Replacements in a minibinder against a putative quinol monooxygenase

Target, a putative quinol monooxygenase: MMTSDGTQVVHTAHLTCTNDSLVAFRDRLLRHATISQQNEPGCLCFRVHQDVEVKTRFFLLEIYADDAALTAHRESEHYLAFRRDTADQVADRKWWFWTAKN

Starting binder: SREEEALQKLIELLAETREKAERYDVPERTRRLVLFWLDAAERTAARMQAGNIDEERIGMYYIVARDTLNQLMLLAGRRRAARAARR

The two are predicted to dock like this:
């Protein structure tokens, strides 16, 4: 049985898109960030950053209220649609969870 | 049917992902969050088995489960390499 601990989930991701999808991917990612923040009460932060030199690389900082909020994000229609729409555009995806110290 | 086959493939992938999440040497918070999501995904798959199959949702869950499995393998591989380097 999975239990929620109530601690905020700090999630970061490094996404690298293919060169030929850069503009489409960037725009879609920005819409996804907006939709997530607008439609999910438990999505406290969704910030998108682009590498200053390697334009196909993006860094995401996401904060969710708790474990259930992250799961709600990953089960949402907008999240699943984002993953489907960008599946062929993402060349690399890595993600990590963090503990906030302040 | 095609829908039933797709659902069965998803169920098998979720089970494989759960086995790896439980067995692999990955950070505990990552394990807990992955297992939390798997519990929800498995409940959805079970509802589909008992009722209406939503093939589009199956495909989307499959994408997320594959990504999750790949990340678990990556994390476990990094930890194995780090241990070998310290010998």
């Amino acid at each position: 049985m999975m239990t929620s601990d109530g601690t905020q989930v700090v999630h970061t991701a490094h996404l690298t898109c293919t060169n030929d999808s850069l503009v489409a991917f960037r725009d879609r990612l920005l819409r996804h960030a907006t939709i997530s923040q607008q439609n999910e009460p438990g999505c406290l932060c969704f910030r998108v950053h682009q590498d200053v030199e390697v334009k196909t690389r993006f860094f995401l900082l996401e904060i969710y209220a708790d474990d259930a909020a992250l799961t709600a994000h990953r089960e949402s229609e907008h999240y699943l649609a984002f993953r489907r729409d960008t599946a062929d555009q993402v060349a690399d995806r890595k993600w990590w969870f963090w503990t906030a110290k302040n | 049917s095609r829908e039933e086959e797709a659902l069965q493939k998803l169920i098998e992938l979720l089970a494989e992902t759960r086995e790896k999440a439980e067995r692999y040497d990955v950070p505990e918070r990552t394990r807990r969050l992955v297992l939390f999501w798997l519990d929800a995904a498995e409940r959805t798959a079970a509802r589909m088995q008992a009722g209406n199959i939503d093939e589009e949702r199956i495909g989307m869950y499959y994408i997320v489960a594959r990504d999750t499995l790949n990340q678990l393998m990556l994390l476990a591989g990094r930890r194995r390499a780090a241990r070998a380097a310290r010998r």

All structures and binding effects were computed, not measured, and may be mistaken.

1. D39T+T44Y+R57V+V64R was predicted to destabilize the complex greatly relative to the starting design. Binder R57 had formed a salt bridge with target E77, and V64 had rested against target Y79, whereas D39 and T44 had only grazed the target. The mutant could not be placed reliably and was dropped. Losing the bridge or crowding a long, charged side chain into the valine's place may have been responsible, but neither change was tested alone.

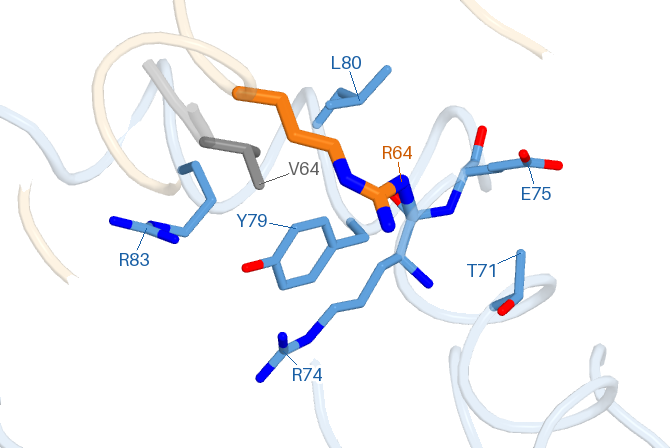
Binder V64R near target T71, R74, E75, Y79, L80 and R83, with the old side chain gray, the new one orange and target residues blue. Here and below, any dashes link polar atoms that lie close in one sampled model; the text follows the consensus of the predictions, so the two can differ.

2. The R78E form performed better than the starting design in the predictions. In helix 3, binder R78 had lightly touched target K94 and W96, and the glutamate brushed only W96. Removing a positive charge near the lysine may have helped, although no salt bridge appeared. This mutant became the best design so far.

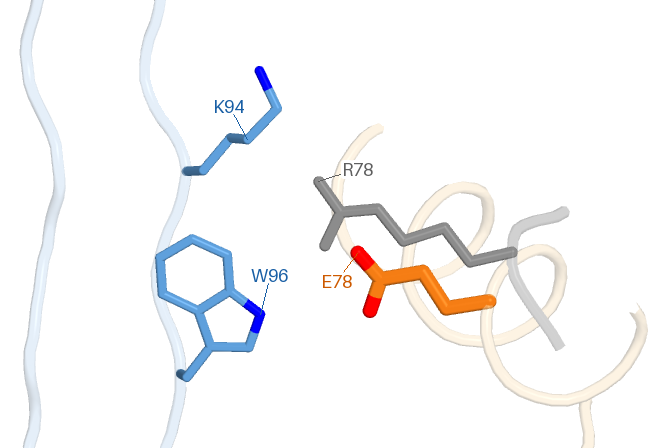
Binder R78E beside target K94 and W96.

3. As far as predicted binding went, E55K was neutral. Neither side chain at this helix 3 position kept a lasting contact with the target, which probably explained why reversing the charge mattered little. E55 was retained.

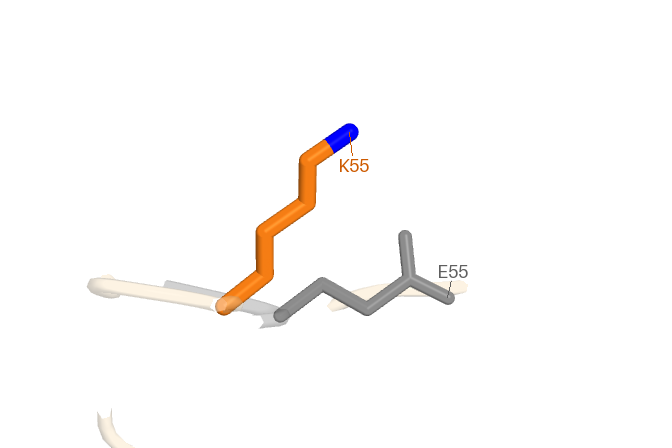
Binder E55K, with no target residue near enough to be drawn.

4. F36L represented a gain for predicted binding and was carried forward. In helix 2, binder F36 had lain against target D67, A68 and T71, whereas the smaller leucine only skimmed D67 and T71. Binder W37 and Y61 also lost hydrogen bonds to target E75. These diminished contacts did not explain the improvement.

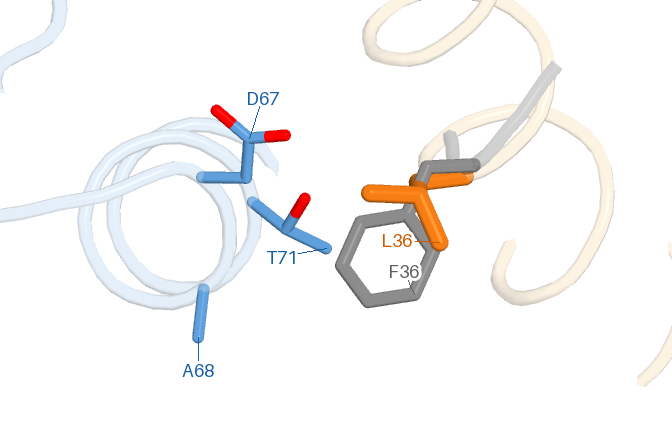
Binder F36L beside target D67, A68 and T71.

5. With L36F+A40R+L74P+E78R, the binder was predicted to bind far less readily. Binder F36 again lay against target D67 and T71, and R40 added a contact with target T71 and a salt bridge to E75, which the alanine had simply rested against. However, binder positions 74 and 78 lost touch with target K94 and W96, respectively. Proline lacks a backbone amide hydrogen and may have distorted helix 3, but two earlier gains were also reversed, so the cause was not isolated. The mutant was discarded.

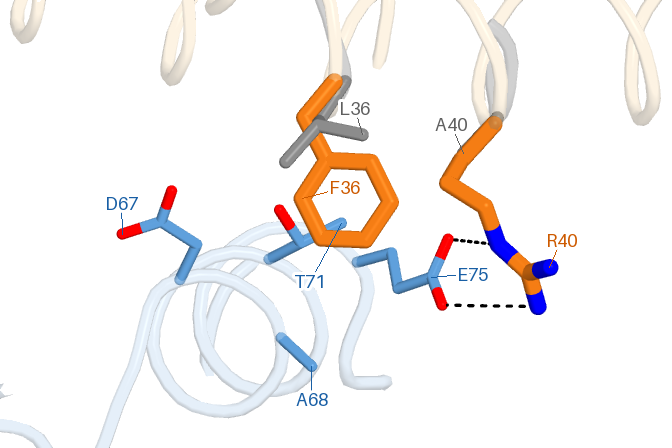
Binder L36F+A40R with target D67, A68, T71 and E75.

6. The L33F mutant's modelled binding paralleled that of the best design so far. Binder L33, in helix 2, had contacted target V9, D67, L70 and F97; the ring kept the last two and reached R74 and W95. Binder R29 gained contact with target F97 but lost hydrogen bonds to the backbone of T7 and Q8. Gains and losses may have cancelled, and leucine was kept.

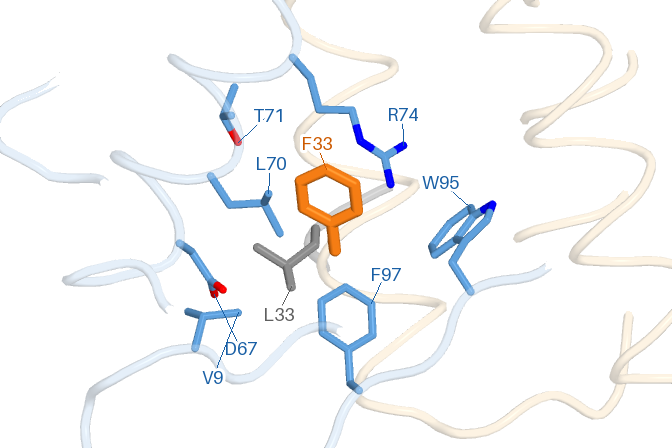
Binder L33F among target V9, D67, L70, T71, R74, W95 and F97.

7. L33A left the predicted stability of the complex essentially unchanged. Of the leucine's partners, alanine retained only target F97, while binder R29 gained contact with F97 and lost its hydrogen bond to the target T7 backbone. Together with L33F, this suggested that position 33 tolerated nonpolar side chains of quite different sizes. The replacement was not adopted.

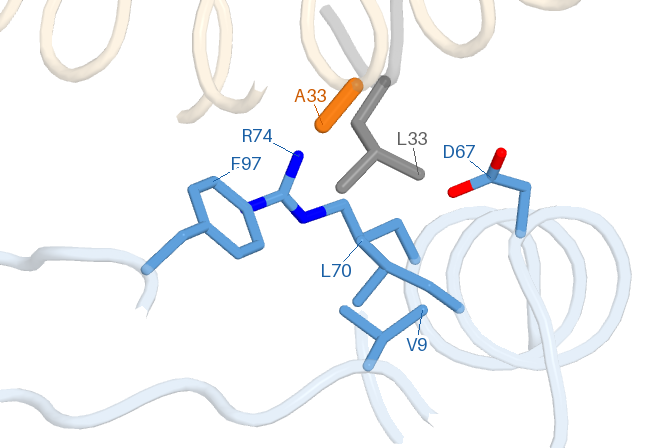
Binder L33A among target V9, D67, L70, R74 and F97.

8. The A40V+V64G+Q71M+E78W form was computed to perform far worse than the best design so far. Binder A40 had contacted target E75, V64 had contacted R83, Q71 had hydrogen-bonded to the W95 backbone, and E78 had grazed W96. No dependable complex was obtained, and the mutant was set aside. Methionine could not reproduce the glutamine's hydrogen bond, and glycine may have loosened helix 3, but the individual effects were unresolved.

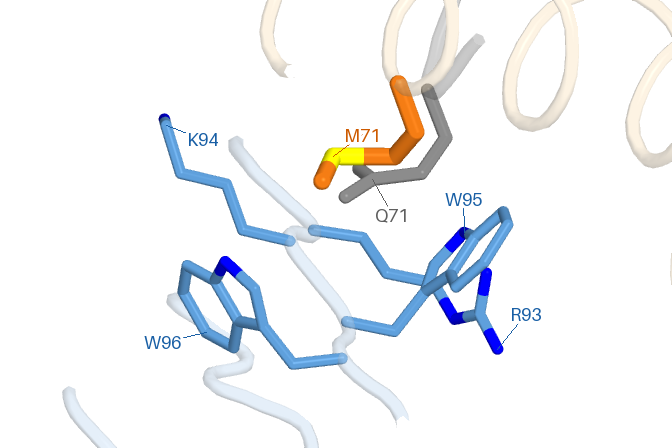
Binder Q71M beside target R93, K94, W95 and W96.

9. For predicted binding, L36R+D67S+Q71A+E78R was strongly detrimental. Binder D67 had formed a salt bridge with target R83, touched R93 and hydrogen-bonded to W95, whose backbone was held by binder Q71. Binder L36 and E78 had made only glancing contacts. Shortening two polar side chains one helical turn apart plausibly removed an anchor, although the mutant's position on the target was too uncertain to confirm this. None of the replacements was kept.

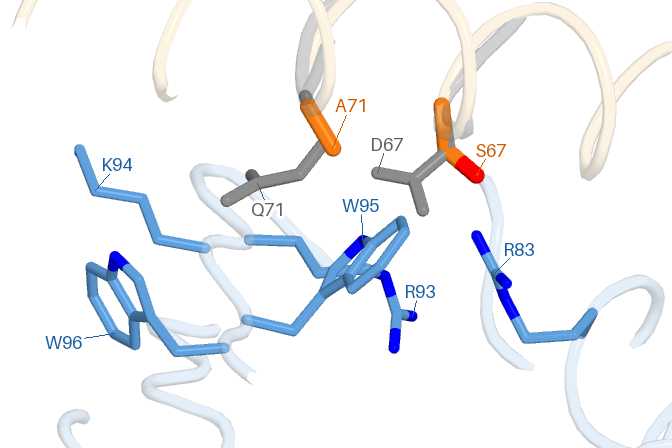
Binder D67S+Q71A, with the mutant overlaid on the earlier design's pose, near target R83, R93, K94, W95 and W96.

10. T30N+T44R+M60E+L75W amounted to a gain in modelled binding. Binder E60 preserved the methionine's contacts with target L80 and R84 and added a salt bridge to R84. Where binder L75 had scarcely reached target W96, tryptophan lay against W95 and F97 and hydrogen-bonded to the W95 backbone. Binder position 30 still touched target F97, and position 44 still had no stable partner. Elsewhere, binder R57 and E78 settled against target L80 and W96, respectively, while binder D67 lost its hydrogen bond to target W95. E60 and W75 seemed the likeliest contributors, though this mutant could not separate them. All four replacements were carried forward.

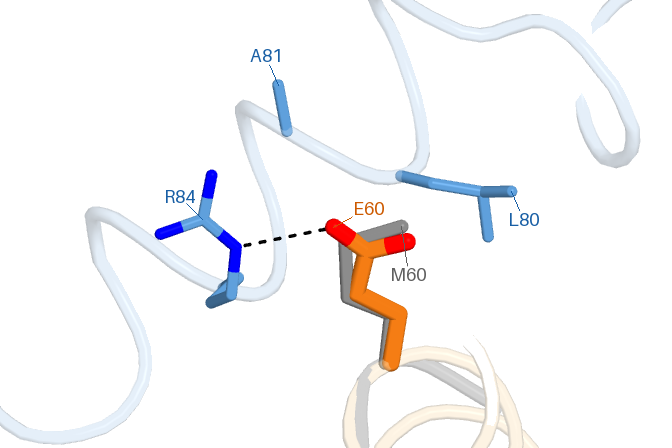
Binder M60E beside target L80, A81 and R84.

11. Carrying R29W, the binder was expected to bind the target less readily. Binder R29, in helix 2, had formed salt bridges with target D5 and D67 and hydrogen bonds with the loop residues T7 and Q8. Tryptophan lay against target T7, V9 and T99 but made none of these polar interactions. Aromatic bulk apparently could not replace a positive charge with several hydrogen-bond donors at this acidic site, and arginine was retained.

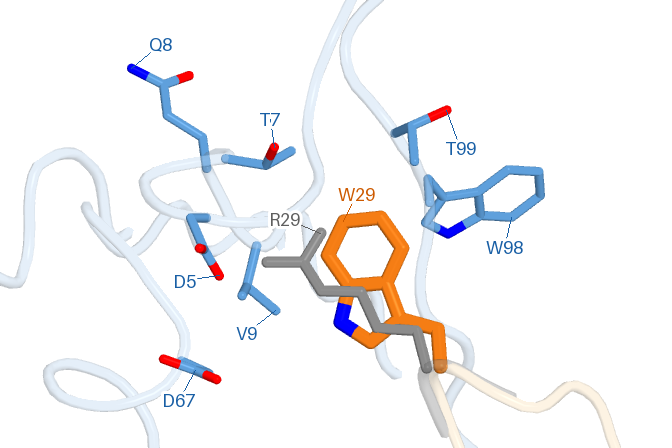
Binder R29W among target D5, T7, Q8, V9, D67, W98 and T99.

12. The L33I+E56R+Q71N+E78R mutant's predicted binding matched that of the best design so far. Binder I33 kept the leucine's partners, and R78 still touched target W96 but lacked the glutamate's hydrogen bond. Binder R56 exchanged a salt bridge with target R84 for a close approach of like charges. Binder N71 hydrogen-bonded to the backbone of target R93 as well as W95, suggesting that the shorter amide could serve. Added contacts, including a hydrogen bond from binder D67 to target W95, may have offset the losses. The mutant was not taken forward.

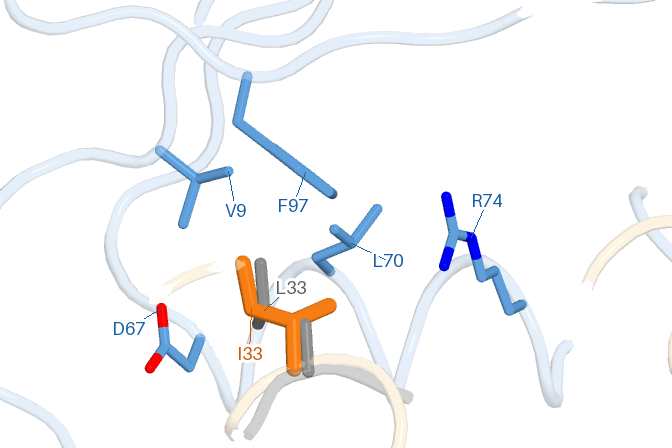
Binder L33I among target V9, D67, L70, R74 and F97.

13. T68I left the modelled complex about as stable as before. Binder T68, in helix 3, had hydrogen-bonded to target R74, whereas isoleucine leaned on W95. Binder I63 and D67 gained packing against target R83, and D67 regained its hydrogen bond to target W95. The exchange appeared roughly even, and threonine was kept.

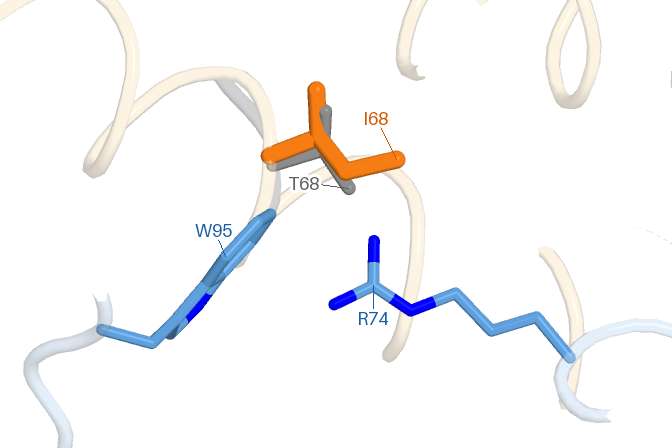
Binder T68I with target R74 and W95.

14. The W75Y form was predicted to perform far worse than the best design so far. Binder W75 had both hydrogen-bonded to the target W95 backbone and pressed against W95 and F97. Tyrosine made a hydrogen bond to W95 but lost the packing. The larger indole ring thus seemed important for covering this aromatic stretch of strand, and W75 stayed.

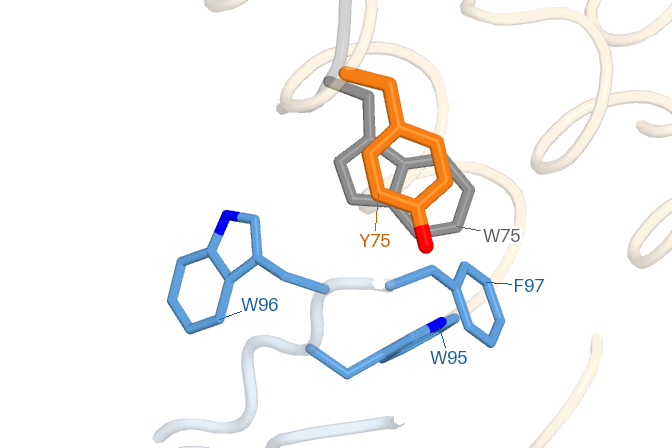
Binder W75Y beside target W95, W96 and F97.

15. In terms of computed binding, E56K was neutral. The binder lysine still lay against target R84, but put a like charge where glutamate had formed a salt bridge. As with E56R, losing the bridge seemed to cost little, perhaps because binder E60 also paired with R84. Glutamate was retained.

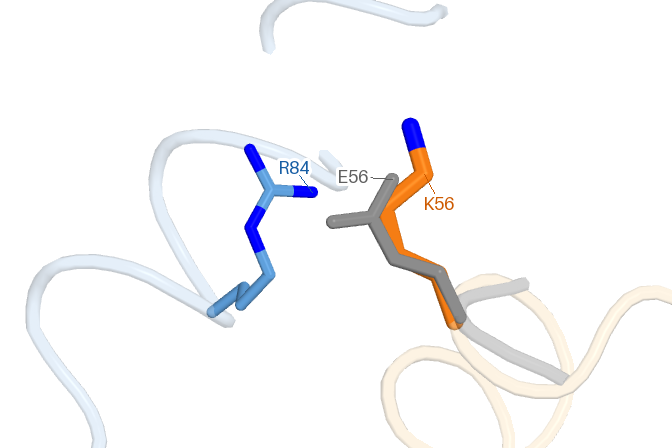
Binder E56K beside target R84.

16. Q71E was a loss for predicted binding and was not kept. Like glutamine, the binder glutamate contacted target K94 and W95 and hydrogen-bonded to the W95 backbone, so the contacts did not account for the difference. One possibility was that a charged group cost more to shield from water than a neutral amide.

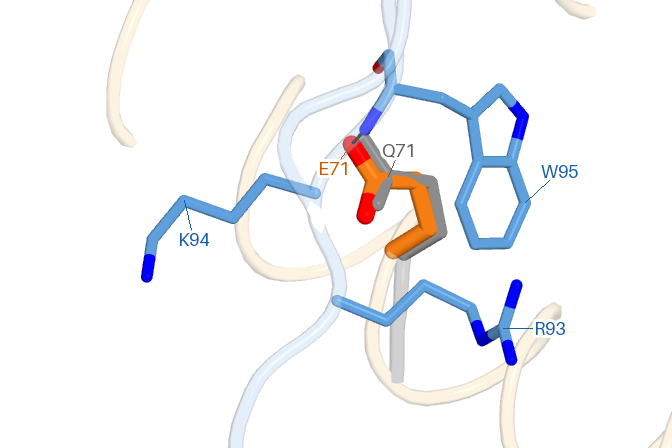
Binder Q71E beside target R93, K94 and W95.

The best design overall was mutant 10, which carried T30N+F36L+T44R+M60E+L75W+R78E relative to the start. It was predicted to bind far better than the starting design, with a confidently modelled interface.

Final binder: SREEEALQKLIELLAETREKAERYDVPERNRRLVLLWLDAAERRAARMQAGNIDEERIGEYYIVARDTLNQLMLWAGERRAARAARR

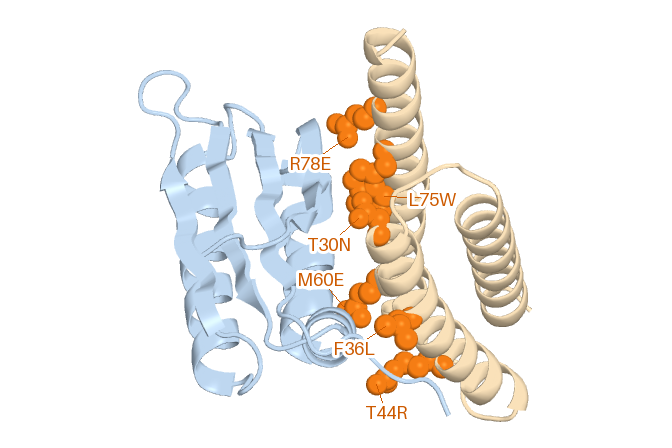
The whole final complex, with the target pale blue, the binder pale orange and side chains that differ from the start as orange spheres.

Taken together, the predictions favored a binder whose helix 3 engaged the target strand from R93 to F97, with tryptophan at position 75 and a neutral amide at 71. In helix 2, they favored arginine at 29, facing target D5, T7, Q8 and D67. Single replacements also supported leucine over phenylalanine at binder position 36 and glutamate over arginine at 78, although R78 was tolerated in one combination. Support for acidic residues at binder positions 60 and 67, facing target R84 and R83/R93, and for valine at 64 came only from contacts and combined replacements.

Binder position 33 accepted varied nonpolar side chains, 68 accepted isoleucine, and 55 and 56 tolerated charge reversal. The predictions argued against tyrosine at 75, tryptophan at 29 and glutamate at 71 and, less directly, against shortening D67 and Q71 together or placing proline or glycine on the binding face of helix 3.